# Nanobody recognition of a DUF2116 family Zn-ribbon protein

A lysine on a loop beside a β-strand marked one edge of the site, where the starting nanobody surrounded it with charged side chains. The target was a DUF2116 family Zn-ribbon domain-containing protein from Mucilaginibacter, possibly a single domain of it. All structures and binding effects described here were computed, not measured.

Target: MIRLTPEENDRKCEECGKGLHGRIDQRFCNDLCRNDYNRKKRLFEKSIEPPFIRQVINVIRRNHKILERYNDGSDNRLVSRQELIERGFSFKFFTSIYQTQKGDIYHYVFDYGWLATESGKILLVRKIEQADI

Starting nanobody: EVQLVESGGGLVQAGGSLRLSCAASGFTVDSYAMYWYRQAPGKEREWVAAILRDGNTYYADSVKGRFTISRDNSKNTVYLQMNSLKPEDTAVYYCNVDVKSSGGETTEYWGQGTQVTVSS

In silico complex, binder last:
Amino acid sequence: MIRLTPEENDRKCEECGKGLHGRIDQRFCNDLCRNDYNRKKRLFEKSIEPPFIRQVINVIRRNHKILERYNDGSDNRLVSRQELIERGFSFKFFTSIYQTQKGDIYHYVFDYGWLATESGKILLVRKIEQADI
Amino acid sequence: EVQLVESGGGLVQAGGSLRLSCAASGFTVDSYAMYWYRQAPGKEREWVAAILRDGNTYYADSVKGRFTISRDNSKNTVYLQMNSLKPEDTAVYYCNVDVKSSGGETTEYWGQGTQVTVSS
């Protein structure tokens, strides 16, 4: 009965998955696999964004989902700031704004928006055009 | 001193109309968002309408298309025109504003309310 040692008996090419029968430090069955692996790795490393970019995108998606649940069509809502905070809404991140002549600033996550008035009152609105590129 | 005085409530038949007034003093009505709320017996006070500093107006679903909020800056007064009234609109109607003091603190003010009763 052959004694199994974990890595030496289960070693596979890191690119194609075929079994490796050479030295313990062998990672690829040939130069073509090594070259393909390294090319894919370089392309992947160029595509990696800092973690906070995906995290912010996820916050924006969550904000949109929260506001969507308040809107049953095109109707407006007046809610408290605290209620939105309790649902996990973040006022820090948005996709666009609209500023009125008197200086009121509507913030939007795509087509759903909010205006904070005094005393923590939040007016929820929708403007489809704010999602346009 | 900030003060809000509502008037114009009364008894009206279903399908009728009323106009409520909110005379303001101690601030100008176009300097802050102004609100109408209502409270029916045994129920929580609920938001009805808002008019923002820039004149944009917003309404609760239950009154949209029937009620119109407006203001007259020369009279320092906010109005609520109520058309196609329903028995469900029966409530005390309140005018509301949040005013920012010179110290940066915001104080919420309410009028005393005006009764609207819609008979079927």
């Amino acid at each position: 009965m052959i004694r199994l040692t974990p890595e030496e008996n289960d070693r596979k090419c890191e690119e194609c998955g075929k079994g490796l029968h050479g030295r313990i430090d062998q990672r690829f069955c040939n130069d073509l696999c090594r070259n393909d692996y390294n090319r894919k790795k370089r392309l992947f490393e160029k595509s990696i964004e800092p973690p906070f970019i995906r995290q912010v995108i996820n916050v924006i998606r969550r904000n949109h989902k929260i506001l969507e649940r308040y809107n049953d069509g095109s109707d407006n809502r007046l809610v408290s700031r605290q209620e939105l905070i309790e649902r996990g809404f973040s006022f820090k991140f948005f996709t666009s704004i609209y500023q009125t002549q008197k200086g009121d600033i509507y913030h939007y996550v795509f087509d759903y928006g909010w205006l904070a008035t005094e005393s923590g009152k939040i007016l929820l609105v929708r403007k489809i055009e704010q999602a346009d590129i | 001193e900030v003060q809000l005085v509502e008037s114009g409530g009364g008894l009206v038949q279903a399908g009728g109309s009323l106009r409520l007034s909110c005379a303001a003093s101690g601030f100008t009505v176009d300097s802050y968002a102004m609100y109408w709320y209502r409270q029916a017996p045994g129920k929580e006070r609920e938001w009805v309408a808002a008019i923002l500093r820039d004149g944009n107006t917003y309404y609760a679903d239950s009154v949209k298309g029937r009620f119109t909020i407006s203001r007259d800056n020369s009279k320092n007064t906010v109005y609520l025109q109520m058309n196609s009234l329903k028995p469900e609109d029966t409530a005390v109607y309140y005018c509301n504003v949040d005013v920012k003091s010179s110290g940066g603190e915001t104080t919420e003010y309410w009028g005393q309310g005006t009764q609207v009763t819609v008979s079927s």

Numbering runs sequentially along each chain, not by an antibody scheme. Replacements were always made in the binder, and the residues they touched belong to the target. Each trial was built on and compared with the incumbent, the best design so far.

## The two lysines

The first trial introduced Tyr35→Gly + Arg53→Leu + Glu108→Gln. Tyr35 had touched Leu78 and Lys121 and hydrogen-bonded to Thr117. Arg53, in CDR2, had bonded to the Lys102 backbone and formed a salt bridge with Asp104, while Glu108 had paired with Lys121. The predicted complex was far weaker, with no reliable pose, perhaps because both salt bridges and an aromatic ring were removed together.

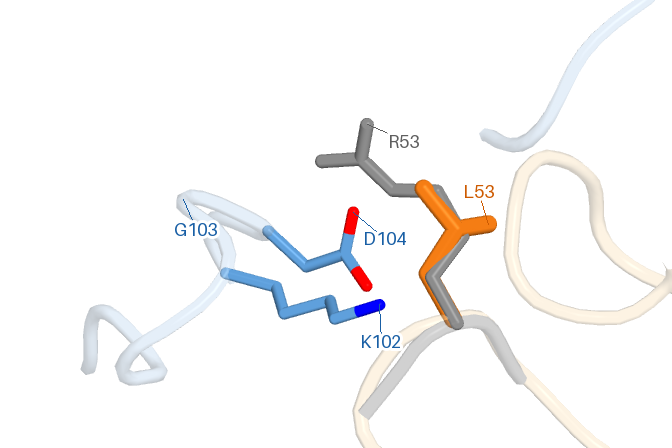
Arg53→Leu on the earlier pose near target Lys102 and Asp104, with old side chains gray, new ones orange and target residues blue. Dashes in these pictures mark polar contacts in a single prediction; the text counts only contacts that most of the models share.

Tyr32→Trp + Arg53→Leu altered the same arginine and a CDR1 tyrosine that grazed Glu118. This variant too was predicted to associate much less readily, and could not be placed confidently. Leucine's inability to pair with Asp104 offered a shared explanation.

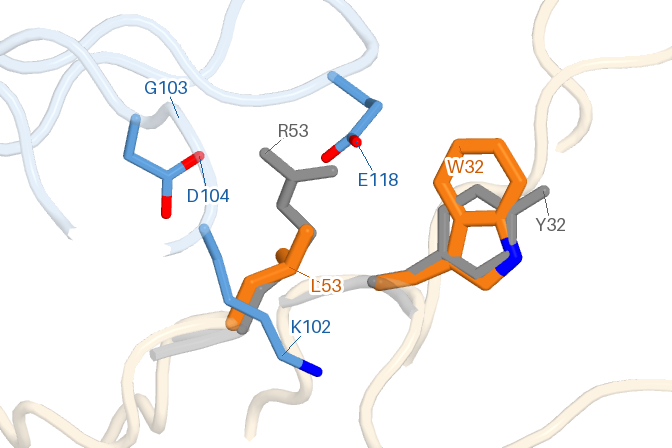
Tyr32→Trp + Arg53→Leu on the earlier pose, near target Lys102, Asp104 and Glu118.

Asn96→Asp + Glu108→Gln changed a hydrogen-bond partner and a salt-bridge partner of Lys121, both in CDR3. Computed affinity fell sharply, leaving no dependable pose. Net charge was unchanged, so the position of the acid may have mattered.

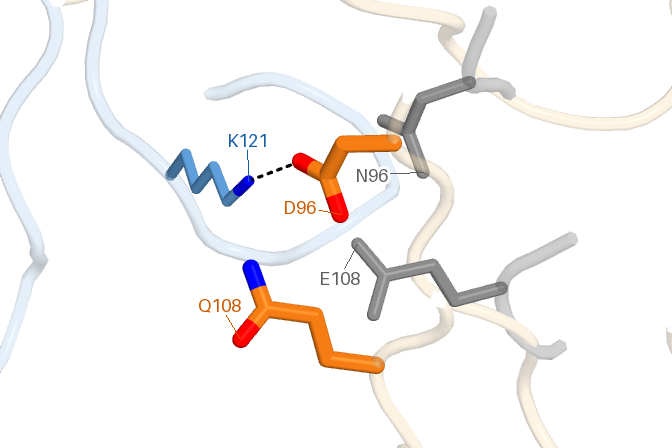
Asn96→Asp + Glu108→Gln beside target Lys121.

## The strand face

In Ala33→Phe + Tyr35→His + Leu52→Ile, the old alanine had barely reached Thr117, the tyrosine had met Leu78, Thr117 and Lys121, and the leucine had rested on Leu115. The predicted verdict was a large gain, making this the incumbent. Phe33 covered Asp104, Leu115 and Thr117, Ile52 reached Tyr106 as well as Leu115, and His35 kept only Leu78. Elsewhere, binder Tyr37, Tyr59 and Thr106 gained hydrogen bonds to target Lys121, Asn76 and Glu118, respectively. Fuller burial of the strand face probably helped, though no replacement was isolated.

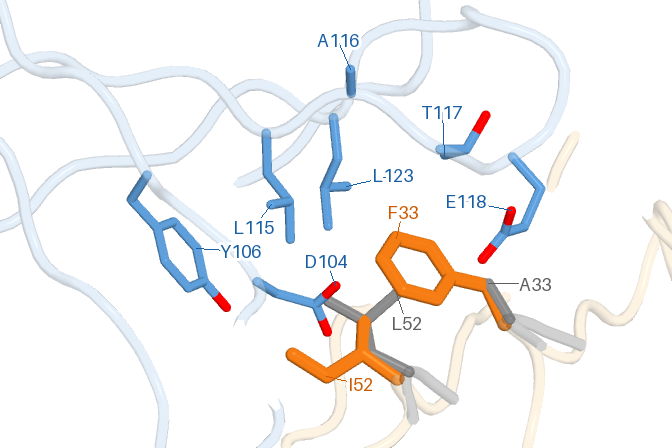
Ala33→Phe + Leu52→Ile against target Asp104, Tyr106, Leu115 and Thr117.

Ile52→Gln + Arg53→Lys changed the isoleucine on Tyr106 and Leu115 and the arginine spanning Lys102 and Asp104. It seemed to leave modelled affinity far lower, and no convincing pose emerged. Glutamine may have suited the hydrophobic patch poorly, and lysine lacks arginine's branched hydrogen-bonding head.

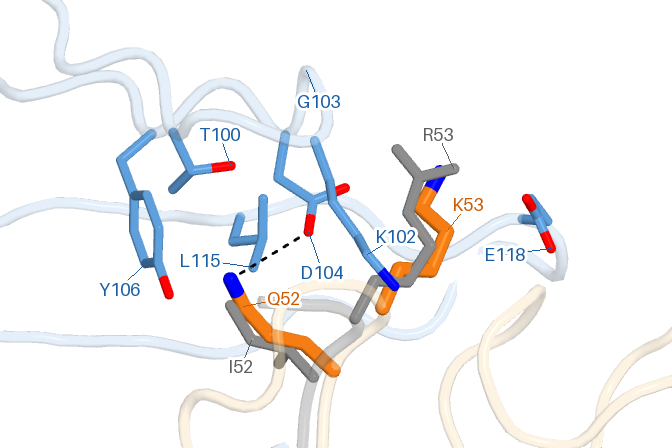
Ile52→Gln + Arg53→Lys near target Lys102, Asp104, Tyr106 and Leu115.

## CDR3 and the serine loop

Thr106→Asn + Glu108→Tyr replaced a threonine that lay against Glu118 and Ser119, bonding to the Glu118 backbone, and the glutamate paired with Lys121. The binder was now expected to bind much less readily. Asn106 only brushed the loop, while Tyr108 and binder Asp98 bonded to the Ser119 backbone. These bonds apparently could not offset the lost salt bridge and looser fit, and binder Arg53 also lost its bond to Lys102.

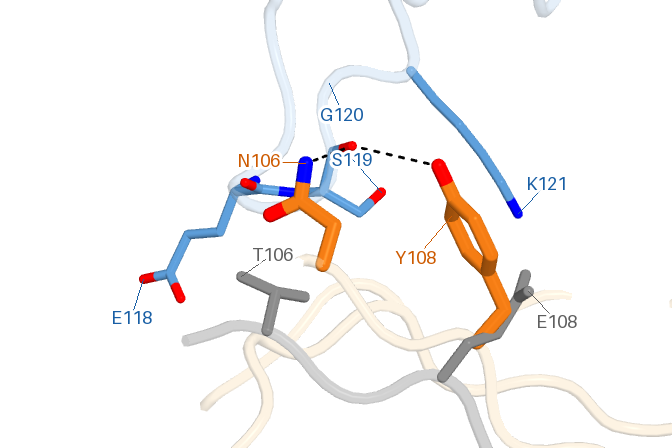
Thr106→Asn + Glu108→Tyr beside target Glu118, Ser119 and Lys121.

Asp98→Glu + Thr106→Val changed the same threonine and an aspartate hydrogen-bonded to Ser119. With these replacements the predicted complex was tighter, and it became the incumbent. Glu98 bonded to Thr117, Ser119 and the loop backbone and paired with Lys121, plausibly through its longer reach. Val106 kept threonine's packing without the hydrogen bond.

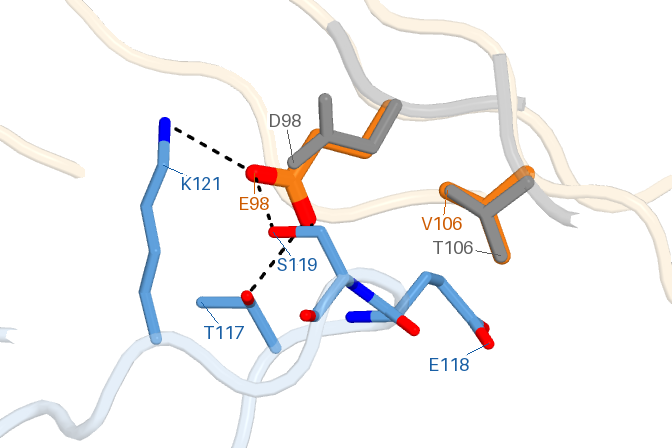
Asp98→Glu + Thr106→Val beside target Thr117, Glu118, Ser119 and Lys121.

Ile52→Leu + Glu98→Asp + Val106→Thr restored starting residues at Leu115 and along that loop. The variant was computed to associate less readily. Leu52 traded target Tyr106 for Leu123, Asp98 held only Ser119, and Thr106 regained its backbone bond. Poorer packing or shorter reach could have been responsible.

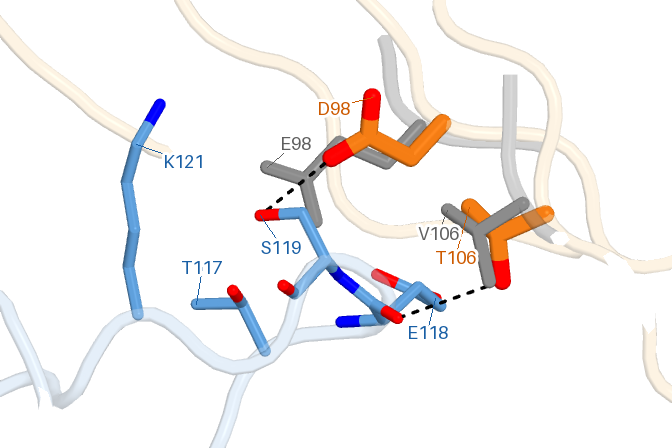
Glu98→Asp + Val106→Thr beside target Thr117, Glu118, Ser119 and Lys121.

## The strands and their flanking loops

Asp30→Glu + Arg53→Thr + Asp54→His altered the cluster around Lys102, where Asp30 had formed a salt bridge, Arg53 had extended to Asp104, and Asp54 had touched Thr100. The predicted effect was strongly affinity-reducing, with no trustworthy pose. Threonine, short and neutral, presumably could not stand in for arginine.

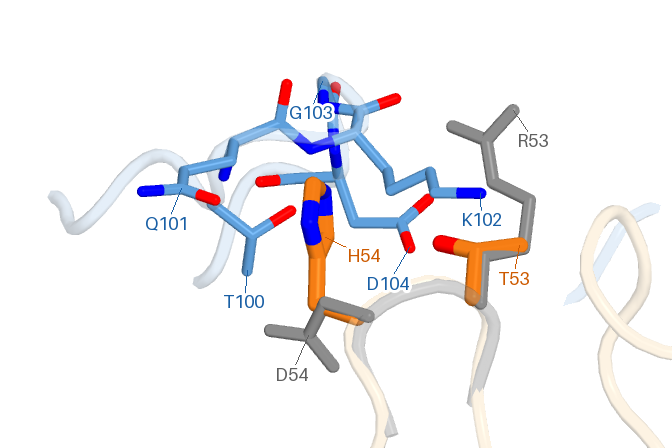
Arg53→Thr + Asp54→His on the earlier pose, near target Thr100, Lys102 and Asp104.

Phe33→Lys + Tyr58→Phe changed the ring over Leu115 and a tyrosine that contacted Asn76, Leu123 and Val125 and hydrogen-bonded to Tyr106. The computed verdict was a large loss, and the binder's position was uncertain. Burying a charge near Leu115 or removing the hydroxyl could each have been costly.

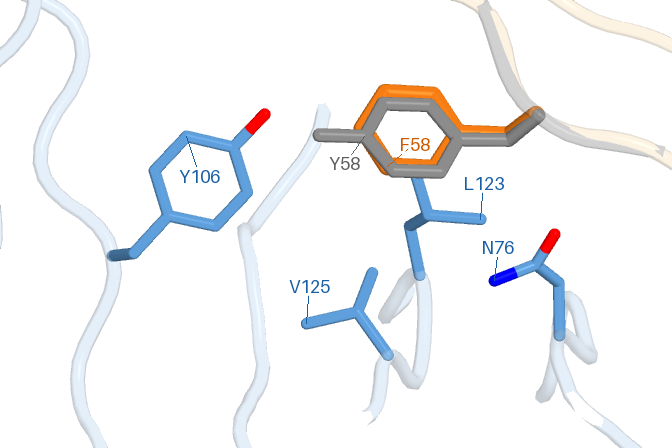
Tyr58→Phe on the earlier pose, near target Asn76, Tyr106, Leu123 and Val125.

Phe33→Leu + Glu98→Arg replaced the same ring and the glutamate linking the serine loop to Lys121. Predicted affinity ended far lower, without a credible pose. Leucine offered less surface, and arginine may have been repelled by Lys121.

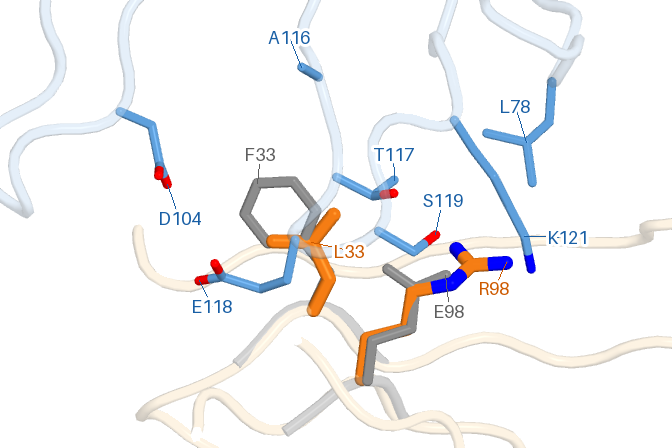
Phe33→Leu + Glu98→Arg on the earlier pose, near target Asp104, Thr117, Ser119 and Lys121.

Ile52→Trp + Arg53→Tyr + Asp54→Gln rebuilt the CDR2 stretch touching Leu115, Tyr106, Asp104, Lys102 and Thr100. The binder was then expected to bind far less readily and had no clear placement. Crowding by the rings may have compounded the loss of charge.

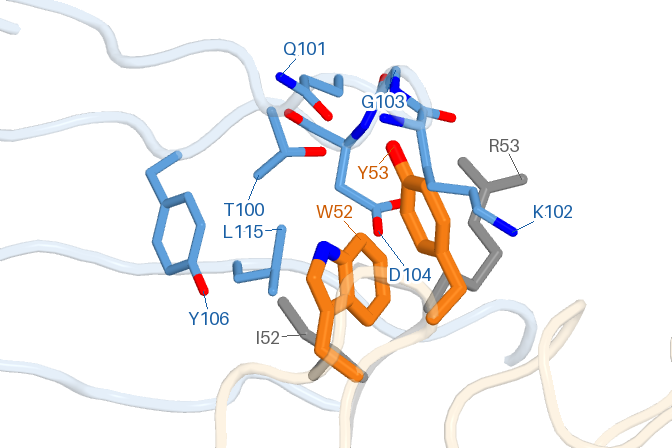
Ile52→Trp + Arg53→Tyr on the earlier pose, near target Lys102, Asp104, Tyr106 and Leu115.

Arg53→Asp + Glu108→Asp changed the salt-bridge partners of Asp104 and Lys121. The modelled complex was much weaker and its pose unresolved. Asp53 would have faced a like charge, and Asp108 may have fallen short of the lysine.

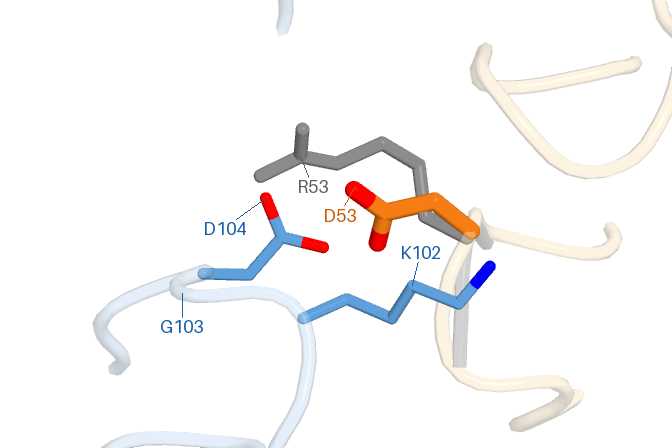
Arg53→Asp on the earlier pose, near target Lys102 and Asp104.

Asp30→Arg + Glu98→Gln + Val106→Leu replaced acids paired with Lys102 and Lys121 and the valine on Glu118 and Ser119. Predicted association dropped steeply, and no pose was dependable. Reversing or neutralizing the charge opposite each lysine was a likely cause.

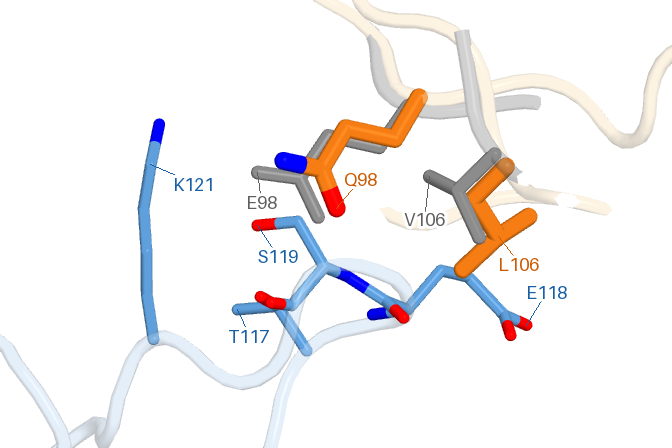
Glu98→Gln + Val106→Leu on the earlier pose, near target Glu118, Ser119 and Lys121.

In Tyr58→His + Glu98→Asp + Val99→Ile, the tyrosine had spanned Asn76, Tyr106, Leu123 and Val125, the glutamate had linked the serine loop to Lys121, and the valine had made no steady contact. The combination was predicted to enhance affinity and became the incumbent. His58 left Asn76 but kept the other packing and the bond to Tyr106. Asp98 merely touched Ser119, and Ile99 stayed clear. In CDR1, Asp30 and Phe33 gained backbone bonds to Lys102 and Glu118, and Tyr32 regained Glu118, while binder Tyr37 and Tyr59 lost their bonds. A small reseating may have helped, but the contacts did not fully explain the gain.

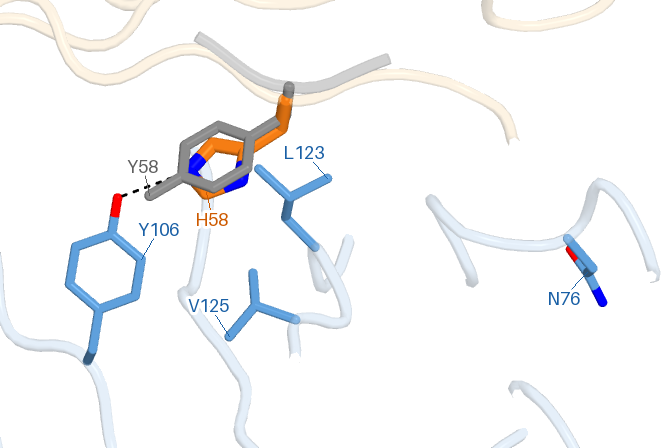
Tyr58→His beside target Asn76, Tyr106, Leu123 and Val125.

## CDR1 and CDR2 at the loop lysine

Asp30→Asn + Tyr32→His + Arg53→Gln replaced the charged residues holding Lys102 and Asp104 and the tyrosine on Glu118. The computed verdict was a large loss. The pose shifted, none of the new side chains held a steady contact, and binder His58 left Val125. Neutral amides apparently could not anchor this edge.

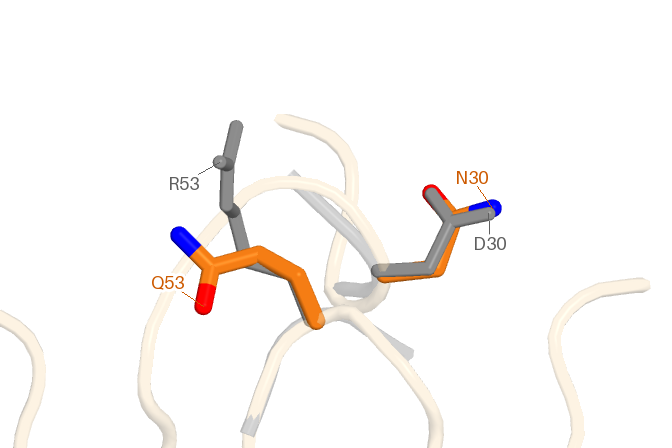
Asp30→Asn + Arg53→Gln, with the old binder laid onto the new pose and no target residue near enough to draw.

Asp30→Glu + Arg53→Phe again changed the partners of Lys102 and Asp104. Expected affinity was far lower, with no reliable pose. Glutamate preserved its charge, so suspicion fell mainly on the missing arginine.

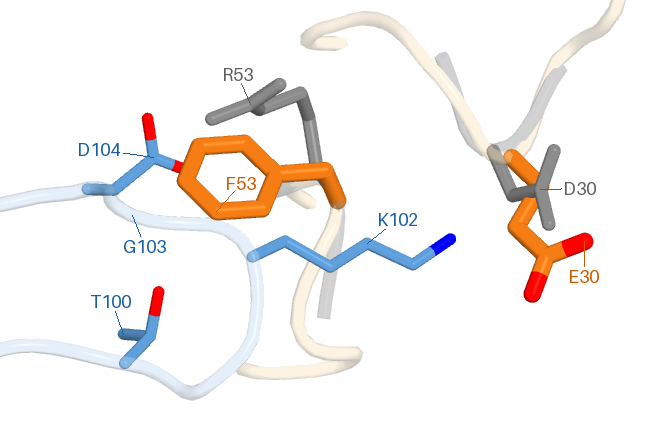
Asp30→Glu + Arg53→Phe on the earlier pose, near target Lys102 and Asp104.

## The interface as a whole

The best design carried Ala33→Phe + Tyr35→His + Leu52→Ile + Tyr58→His + Val99→Ile + Thr106→Val. It had a confidently modelled interface and was predicted to bind far better than the starting nanobody.

Final nanobody: EVQLVESGGGLVQAGGSLRLSCAASGFTVDSYFMHWYRQAPGKEREWVAAIIRDGNTHYADSVKGRFTISRDNSKNTVYLQMNSLKPEDTAVYYCNVDIKSSGGEVTEYWGQGTQVTVSS

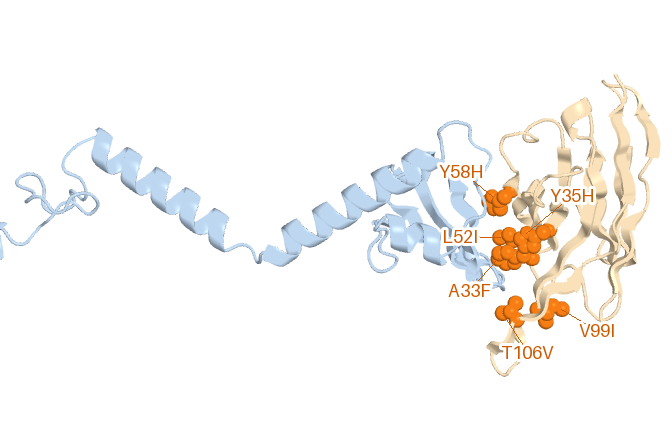
The final complex, with the target pale blue, the binder pale orange and side chains differing from the start as orange spheres.

The predictions favored a packed center on the target's strands. At binder position 33 this meant phenylalanine over Leu115 and Thr117, and at 52 a compact hydrophobic residue, preferably isoleucine. Position 58 suited a hydrogen-bonding ring, histidine or tyrosine, against target Tyr106, Leu123 and Val125. Binder Trp47 covered target Arg77 and Leu78, but was never varied.

At the edges, the predictions favored binder Asp30 and Arg53 opposite target Lys102 and Asp104. Every variant lacking that arginine fared far worse, although each carried other replacements. Beside target Ser119, they favored an acid of either length at binder position 98 and a small branched residue at 106. They also favored retaining binder Glu108, even though its salt bridge was absent from the final model. The changes to avoid, on this computed evidence, were neutralized or reversed charges at these edges and charged, polar or oversized side chains at binder positions 33 and 52.